# Mutational analysis of a minibinder against a Hanseniaspora Cx9C protein

The target was the IMS import disulfide relay-system CHCH-CHCH-like Cx9C domain-containing protein from Hanseniaspora.

Target sequence: MSQQYSNDQDNFLNDLISNEILKNCSKENMALQQCVSINQLYKTGNNGKCVDEHIKYNDCVKNIKSIQGIMNNCKNLLQNYQSCIMTKQQEYFNETDEKEKKQKQLDASKVCFKELNELRECSIKQLK

Starting minibinder sequence: KLTFNEIFGKFNTFMSEYDDSDLSDDERAIALEDHAQELAEEYGTPVRSLQGAVALYLMFEANR

Computed backbone of the complex, before any changes:
């Protein structure tokens, strides 16, 4: 039996990038999350709130060397994965049964798993 | 909880509402980041579980 799709493998790249952000932009992330938490606590909504914190966070993330490496060196793999997901998303976009929609989304993840793995392996090289 | 594919699907749906807008890149990024906060709260997960996906999605948009 070939290697099975697993949810942990599906989210691995997301977790890698999240960890890079925490390592390199912890101060900016903390400021943003503190601002967001105040708005959530008082239920004031997020629209137009924490703009400076968001901008500083985004500027920090854009300047992470490994993030820039993924964008520059894994560009075709980024495009391949996005293309695969967009194509498969069209198959369930109008599905109204939420249970069936979730199953079709899972099936799409299995189909695009090769593209995700290639992107993940390229990205890992940049995170060193 | 949410798979990476489910997260991207939700981001695509949300961002499609901004296809005709005159928003700057920063404004689009902020809108997606705020949406990720809302999704994290809805699904009871830390937002850091979505932050990598947000960054990756914004990389896709930058590479179009």
């Amino acid at each position: 039996m070939s290697q099975q799709y697993s949810n942990d493998q599906d989210n691995f790249l997301n977790d890698l990038i999240s960890n890079e952000i925490l390592k390199n932009c912890s101060k900016e992330n903390m400021a943003l999350q503190q601002c967001v938490s105040i708005n959530q606590l008082y239920k004031t909504g997020n629209n137009g709130k924490c703009v400076d914190e968001h901008i500083k966070y985004n500027d920090c993330v854009k300047n992470i060397k490994s993030i820039q490496g993924i964008m520059n060196n894994c560009k075709n793999l980024l495009q391949n994965y996005q293309s695969c997901i967009m194509t498969k998303q069209q198959e369930y976009f109008n599905e109204t049964d939420e249970k069936e929609k979730k199953q079709k989304q899972l099936d799409a993840s299995k189909v695009c798993f090769k593209e995700l793995n290639e992107l993940r392996e390229c990205s890992i090289k940049q995170l060193k | 909880k949410l798979t990476f594919n489910e997260i991207f699907g939700k981001f695509n749906t949300f961002m499609s509402e901004y296809d005709d807008s005159d928003l700057s890149d920063d404004e689009r990024a902020i809108a997606l980041e705020d949406h990720a906060q809302e999704l994290a709260e809805e699904y009871g997960t830390p937002v850091r579980s979505l932050q990598g996906a947000v960054a990756l999605y914004l990389m896709f948009e930058a590479n179009r």

All structures and effects were computed rather than measured, with each effect obtained by comparing predicted interfaces.

## Binder helices 2 and 3

In the first step, Asp26→Asn, Glu33→Asp and Ala55→Leu were together predicted to weaken binding. Asn26 lost the salt bridge to target Lys62, and the shorter Asp33 lost the hydrogen bonds to target His54 and Asn58. Leu55 gained packing against target Ile17, Ile21, Val61 and Ile67, apparently without compensating. The starting design was retained.

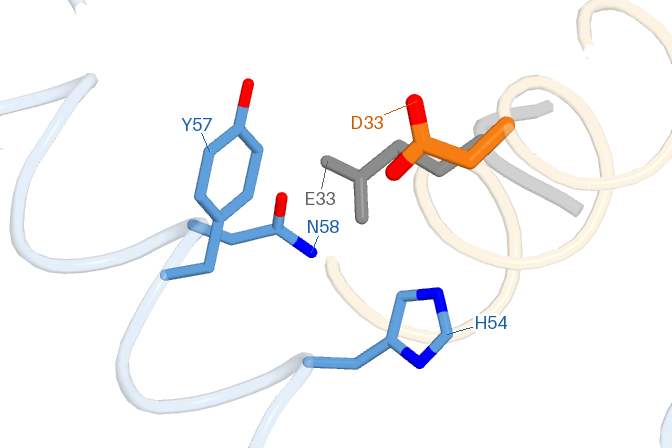
Glu33→Asp beside target His54, Tyr57 and Asn58, with the old side chain in gray, the new one in orange and target residues in blue. Here and below, any dashes link polar atoms that lie close in one sampled model; the discussion ignores those that don't recur across predictions.

Gly52→Ala made for an essentially unchanged binder in the prediction. Glycine had formed backbone hydrogen bonds to target Asn14 and Ser18, whereas alanine packed against these residues and Ile17. A methyl group evidently fitted but brought no net benefit, and glycine was kept.

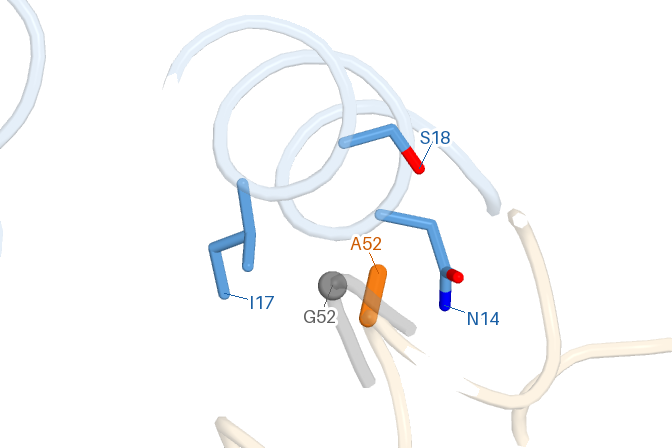
Gly52→Ala beside target Asn14, Ile17 and Ser18.

The sequence containing Met59→Leu was predicted to bind about as tightly as the best design so far. Leucine, a hydrophobic residue of similar size, rested on the same nonpolar patch of target Ile67, Ile70 and Met71. The mutation was not adopted.

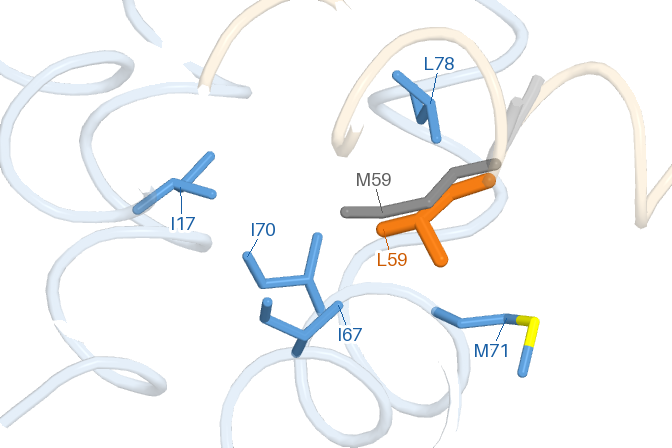
Met59→Leu among target Ile17, Ile67, Ile70, Met71 and Leu78.

With Glu38→Tyr installed, the design was predicted to be a superior binder, and it became the best design so far. Glutamate had only grazed target Asn46, and tyrosine had no stable target contact, so direct contacts did not explain the gain. Elsewhere, binder Thr3 and Phe4 gained packing on target Asp10 and Leu13, respectively, while the salt bridge from binder Asp26 disappeared.

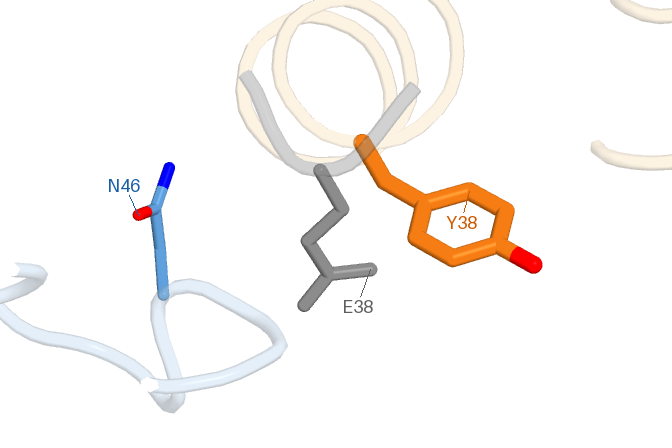
Glu38→Tyr near target Asn46.

With Met59→Asp, predicted binding deteriorated sharply relative to the new best design. Aspartate still touched target Met71 but lost Ile67 and Ile70. Since leucine had been tolerated, the likely cause was placing a short, charged side chain on a hydrophobic surface.

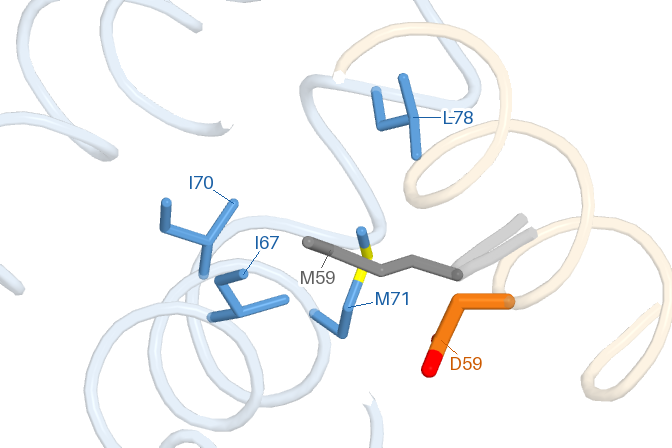
Met59→Asp near target Ile67, Ile70, Met71 and Leu78.

Introducing Gly52→Asn produced a large decline in predicted binding. Glycine had hydrogen-bonded through its backbone to target Ser18, but the mutant could not be placed reliably on the target. Together with the alanine result, this suggested that the helix lay too close to the target to admit much more than a methyl group.

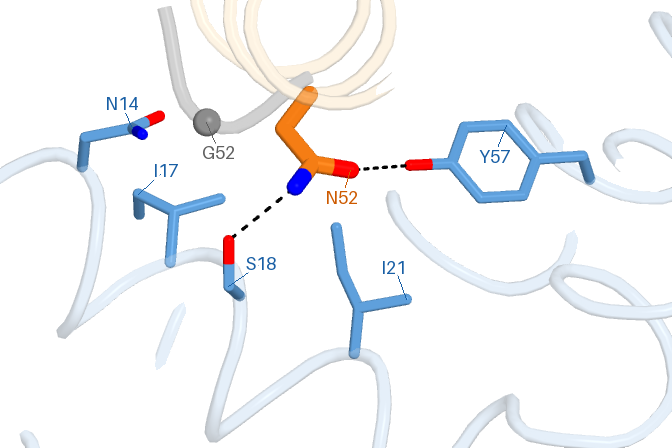
Gly52→Asn near target Asn14, Ile17, Ser18, Ile21 and Tyr57.

## The binder's N-terminal region and neighbouring helices

In the computational screen, Thr3→Leu, Phe4→Asp and Tyr57→Val were predicted to weaken binding. Phe4 had packed against target Asp10, Leu13, Asn14, Tyr81 and Leu116. Aspartate hydrogen-bonded to the target backbone but lost Tyr81 and brought a charge next to the leucines, a plausible cost. Leu3 lost threonine's packing on target Asp10, and binder position 57 had little contact in either form.

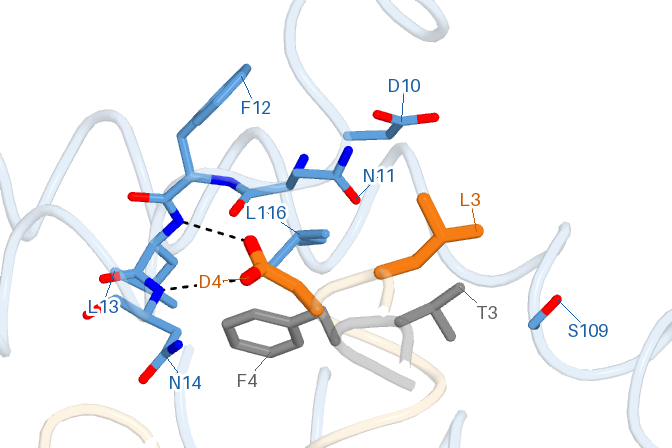
Phe4→Asp and Thr3→Leu near target Asp10, Asn11, Phe12, Leu13, Asn14, Ser109 and Leu116.

Asp34→Leu, Ala53→Ile and Ala55→Gln made for a much worse predicted binder. Leu34 packed on target Leu41, Asn46 and His54 but could not keep aspartate's hydrogen bond to His54. Ile53 added bulk against target Asn14, and Gln55 placed a polar group against target Ile17 and Val61. The binder shifted position, possibly because larger side chains crowded helix 3.

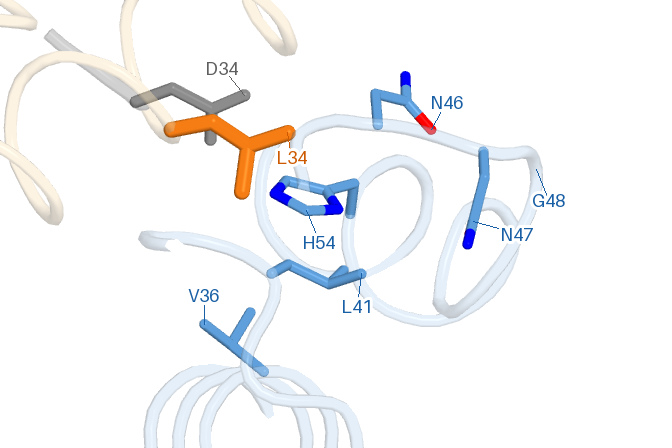
Asp34→Leu near target Val36, Leu41, Asn46 and His54.

The sequence containing Asn5→Thr, Ile7→Leu and Arg64→Trp was predicted to bind with similar tightness and was not carried forward. Thr5 traded asparagine's hydrogen bonds to target Tyr81 and the Val111 backbone for bonds to Asp10 and Ser109. Leu7 made no lasting contact, while Trp64 gained packing on target Val61, Lys62 and Met71. Binder Phe4 lost part of its packing, so gains and losses may have cancelled.

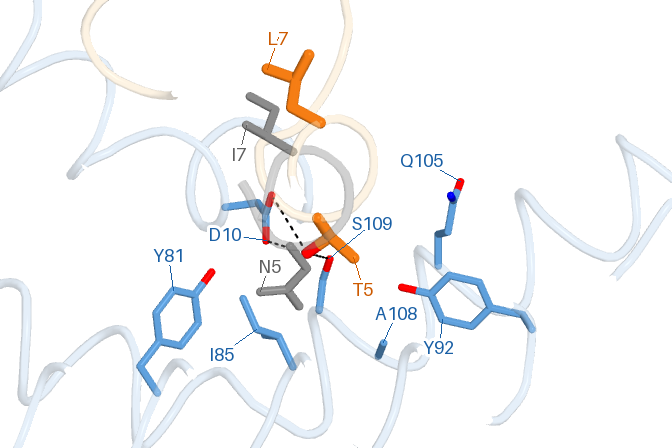
Asn5→Thr and Ile7→Leu near target Asp10, Tyr81, Ile85, Gln105 and Ser109.

## Target residues 78–89 and the opposite side of the site

With Lys1→Arg, Gly9→Ile and Phe60→Trp installed, the design was predicted to be a superior binder and became the best design so far. Ile9 kept the backbone hydrogen bond to target Gln89 and added packing on Gln89 and Ala108. Trp60 retained phenylalanine's contacts with target Leu78, Gln79 and Gln82, reached Met86, and hydrogen-bonded to Gln79, as an indole NH can and a phenyl ring cannot. Position 1 had no stable contact before or after. Ile9 and Trp60 were therefore the likelier contributors, although neither was tested alone.

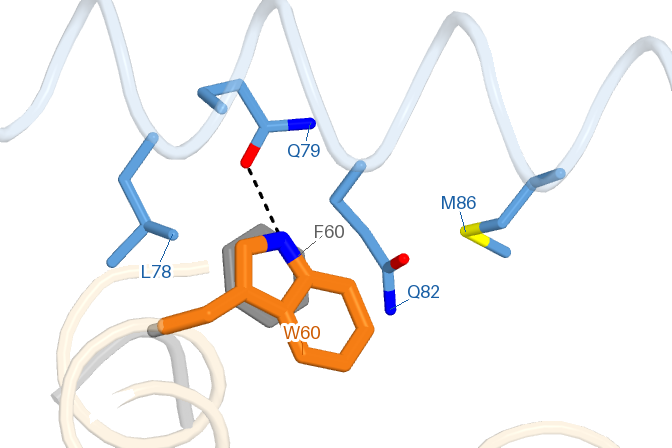
Phe60→Trp beside target Leu78, Gln79, Gln82 and Met86.

With Ala29→Thr, Asp34→Glu and Arg48→His, predicted binding deteriorated relative to that design. His48 gained a hydrogen bond to target Asn19 but lost arginine's salt bridge to Asp15. The longer Glu34 lost the hydrogen bond to target His54 and the packing on Leu41, while position 29 remained peripheral. Either lost polar pairing could have contributed.

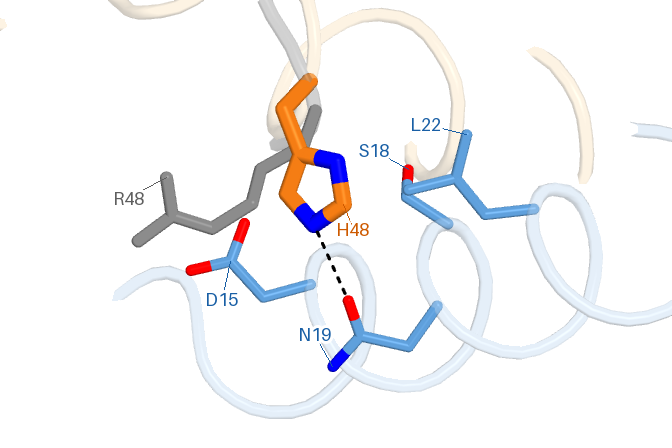
Arg48→His near target Asp15, Ser18, Asn19 and Leu22.

## Binder helix 1 and its surroundings

Introducing Thr3→Ser gave no appreciable shift in predicted binding, and threonine was retained. Threonine had packed on target Gln9, whereas serine only brushed the nearby polar residues, suggesting that this loop contact mattered little.

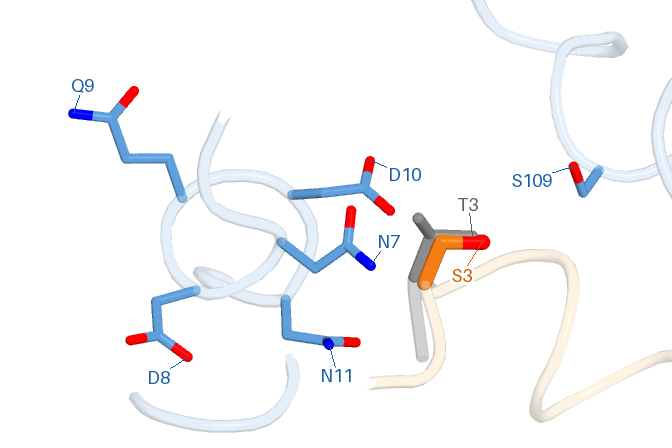
Thr3→Ser near target Asn7, Asp8, Gln9, Asp10, Asn11 and Ser109.

Arg1→Gln, Ile7→Met and Tyr57→Ser were predicted to weaken binding greatly. Gln1 scarcely reached target Asn11, Met7 gained packing on target Asn14, and Ser57 lost only a marginal contact with target Gln82. These local changes did not explain so large an effect. Elsewhere, binder Trp60 and Ser49 lost their hydrogen bonds to target Gln79 and Asp15, respectively, hinting at an indirect disturbance of helix 3.

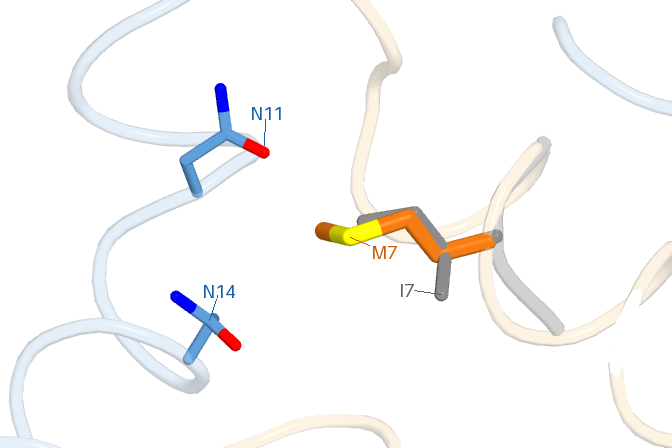
Ile7→Met near target Asn11 and Asn14.

Phe8→Leu made for a worse predicted binder. Phenylalanine had packed on target Tyr81 and Gln82, but leucine reached only Tyr81, and binder Phe4 lost its contact with target Leu13. The broader aromatic ring probably filled this space better.

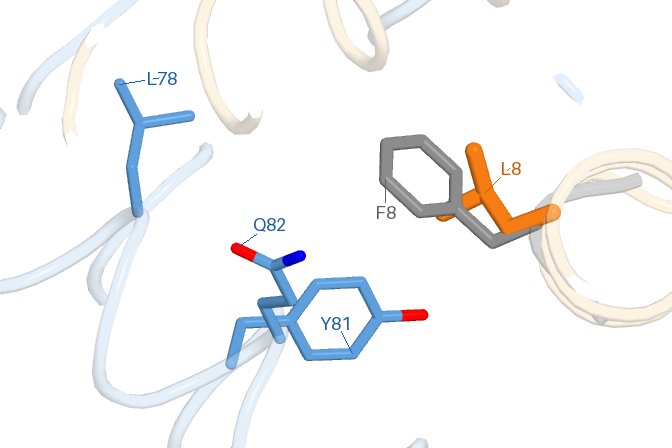
Phe8→Leu near target Leu78, Tyr81 and Gln82.

The sequence containing Ile9→Leu, Ala53→Asp and Ala55→Phe was predicted to bind far more loosely. Leu9 lost the packing on target Ala108 and the backbone hydrogen bond to Gln89. Asp53 hydrogen-bonded to target Asn14 but put a charge at a close-fitting position. Phe55 gained contacts with target Ile17, Ile67, Ile70 and Met71, so added hydrophobic contact did not ensure a better prediction. The individual effects could not be separated.

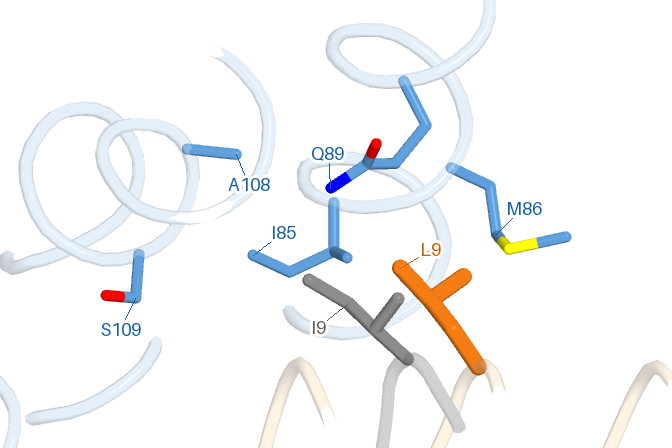
Ile9→Leu near target Ile85, Met86, Gln89, Ala108 and Ser109.

With Thr13→Tyr installed, the design was predicted to be an equivalent binder, and the mutation was not adopted. A hydrogen bond to target Gln89 gave way to aromatic packing on target Tyr92, apparently an even exchange.

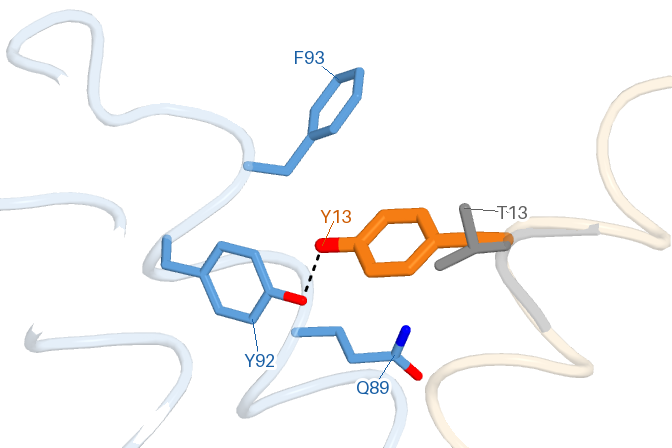
Thr13→Tyr near target Gln89, Tyr92 and Phe93.

With Phe4→Leu, Val47→Ala and Leu56→Phe, predicted binding deteriorated relative to the best design so far. Leu4 packed only on target Asp10 and Asn14, losing Leu13, Tyr81 and Leu116. Position 47 had been peripheral, and Phe56 kept leucine's contacts with target Leu13 and Ile17. Loss of the ring at position 4 was thus a plausible cause, consistent with the earlier aspartate variant, although neither replacement was isolated.

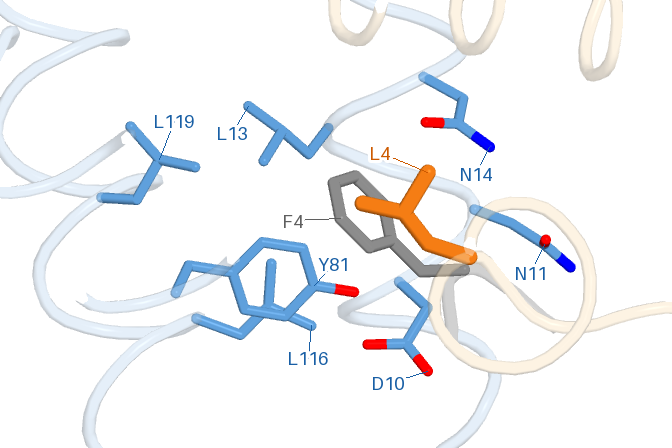
Phe4→Leu near target Asp10, Leu13, Asn14, Tyr81 and Leu116.

## The resulting design and the target's preferences

The best design overall carried Lys1→Arg, Gly9→Ile, Glu38→Tyr and Phe60→Trp. Its interface was modelled with confidence, and it was predicted to bind far better than the starting design.

Final sequence: RLTFNEIFIKFNTFMSEYDDSDLSDDERAIALEDHAQYLAEEYGTPVRSLQGAVALYLMWEANR

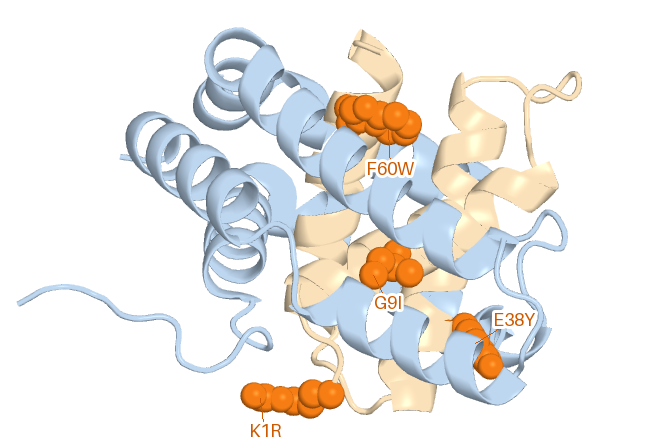
The final complex, with the target in pale blue, the binder in pale orange and side chains that differ from the start as orange spheres.

The predictions favored a hydrophobic core supplied by binder helices 1 and 3. Aromatic residues suited binder position 4, against target Leu13, Tyr81 and Leu116, and position 8, against target Tyr81 and Gln82. Position 59 needed a nonpolar side chain such as methionine or leucine for target Ile67, Ile70 and Met71. Ile9 and Trp60, favored jointly, extended the packing to target Ala108 and Met86. Tyr38 also helped, for no evident structural reason.

Around this core, the favored designs kept binder Glu33 and Asp34 bonded to target His54, and binder Arg48 paired with target Asp15, although these were varied only in combinations. Binder positions 3 and 13 each tolerated a substitution.

The predictions argued most clearly against aspartate at binder position 59, asparagine in place of glycine or alanine at position 52, and leucine at position 8. More tentatively, they disfavored enlarging Ala53 or Ala55 and replacing Phe4 or Tyr57, since every combination that did so fared worse.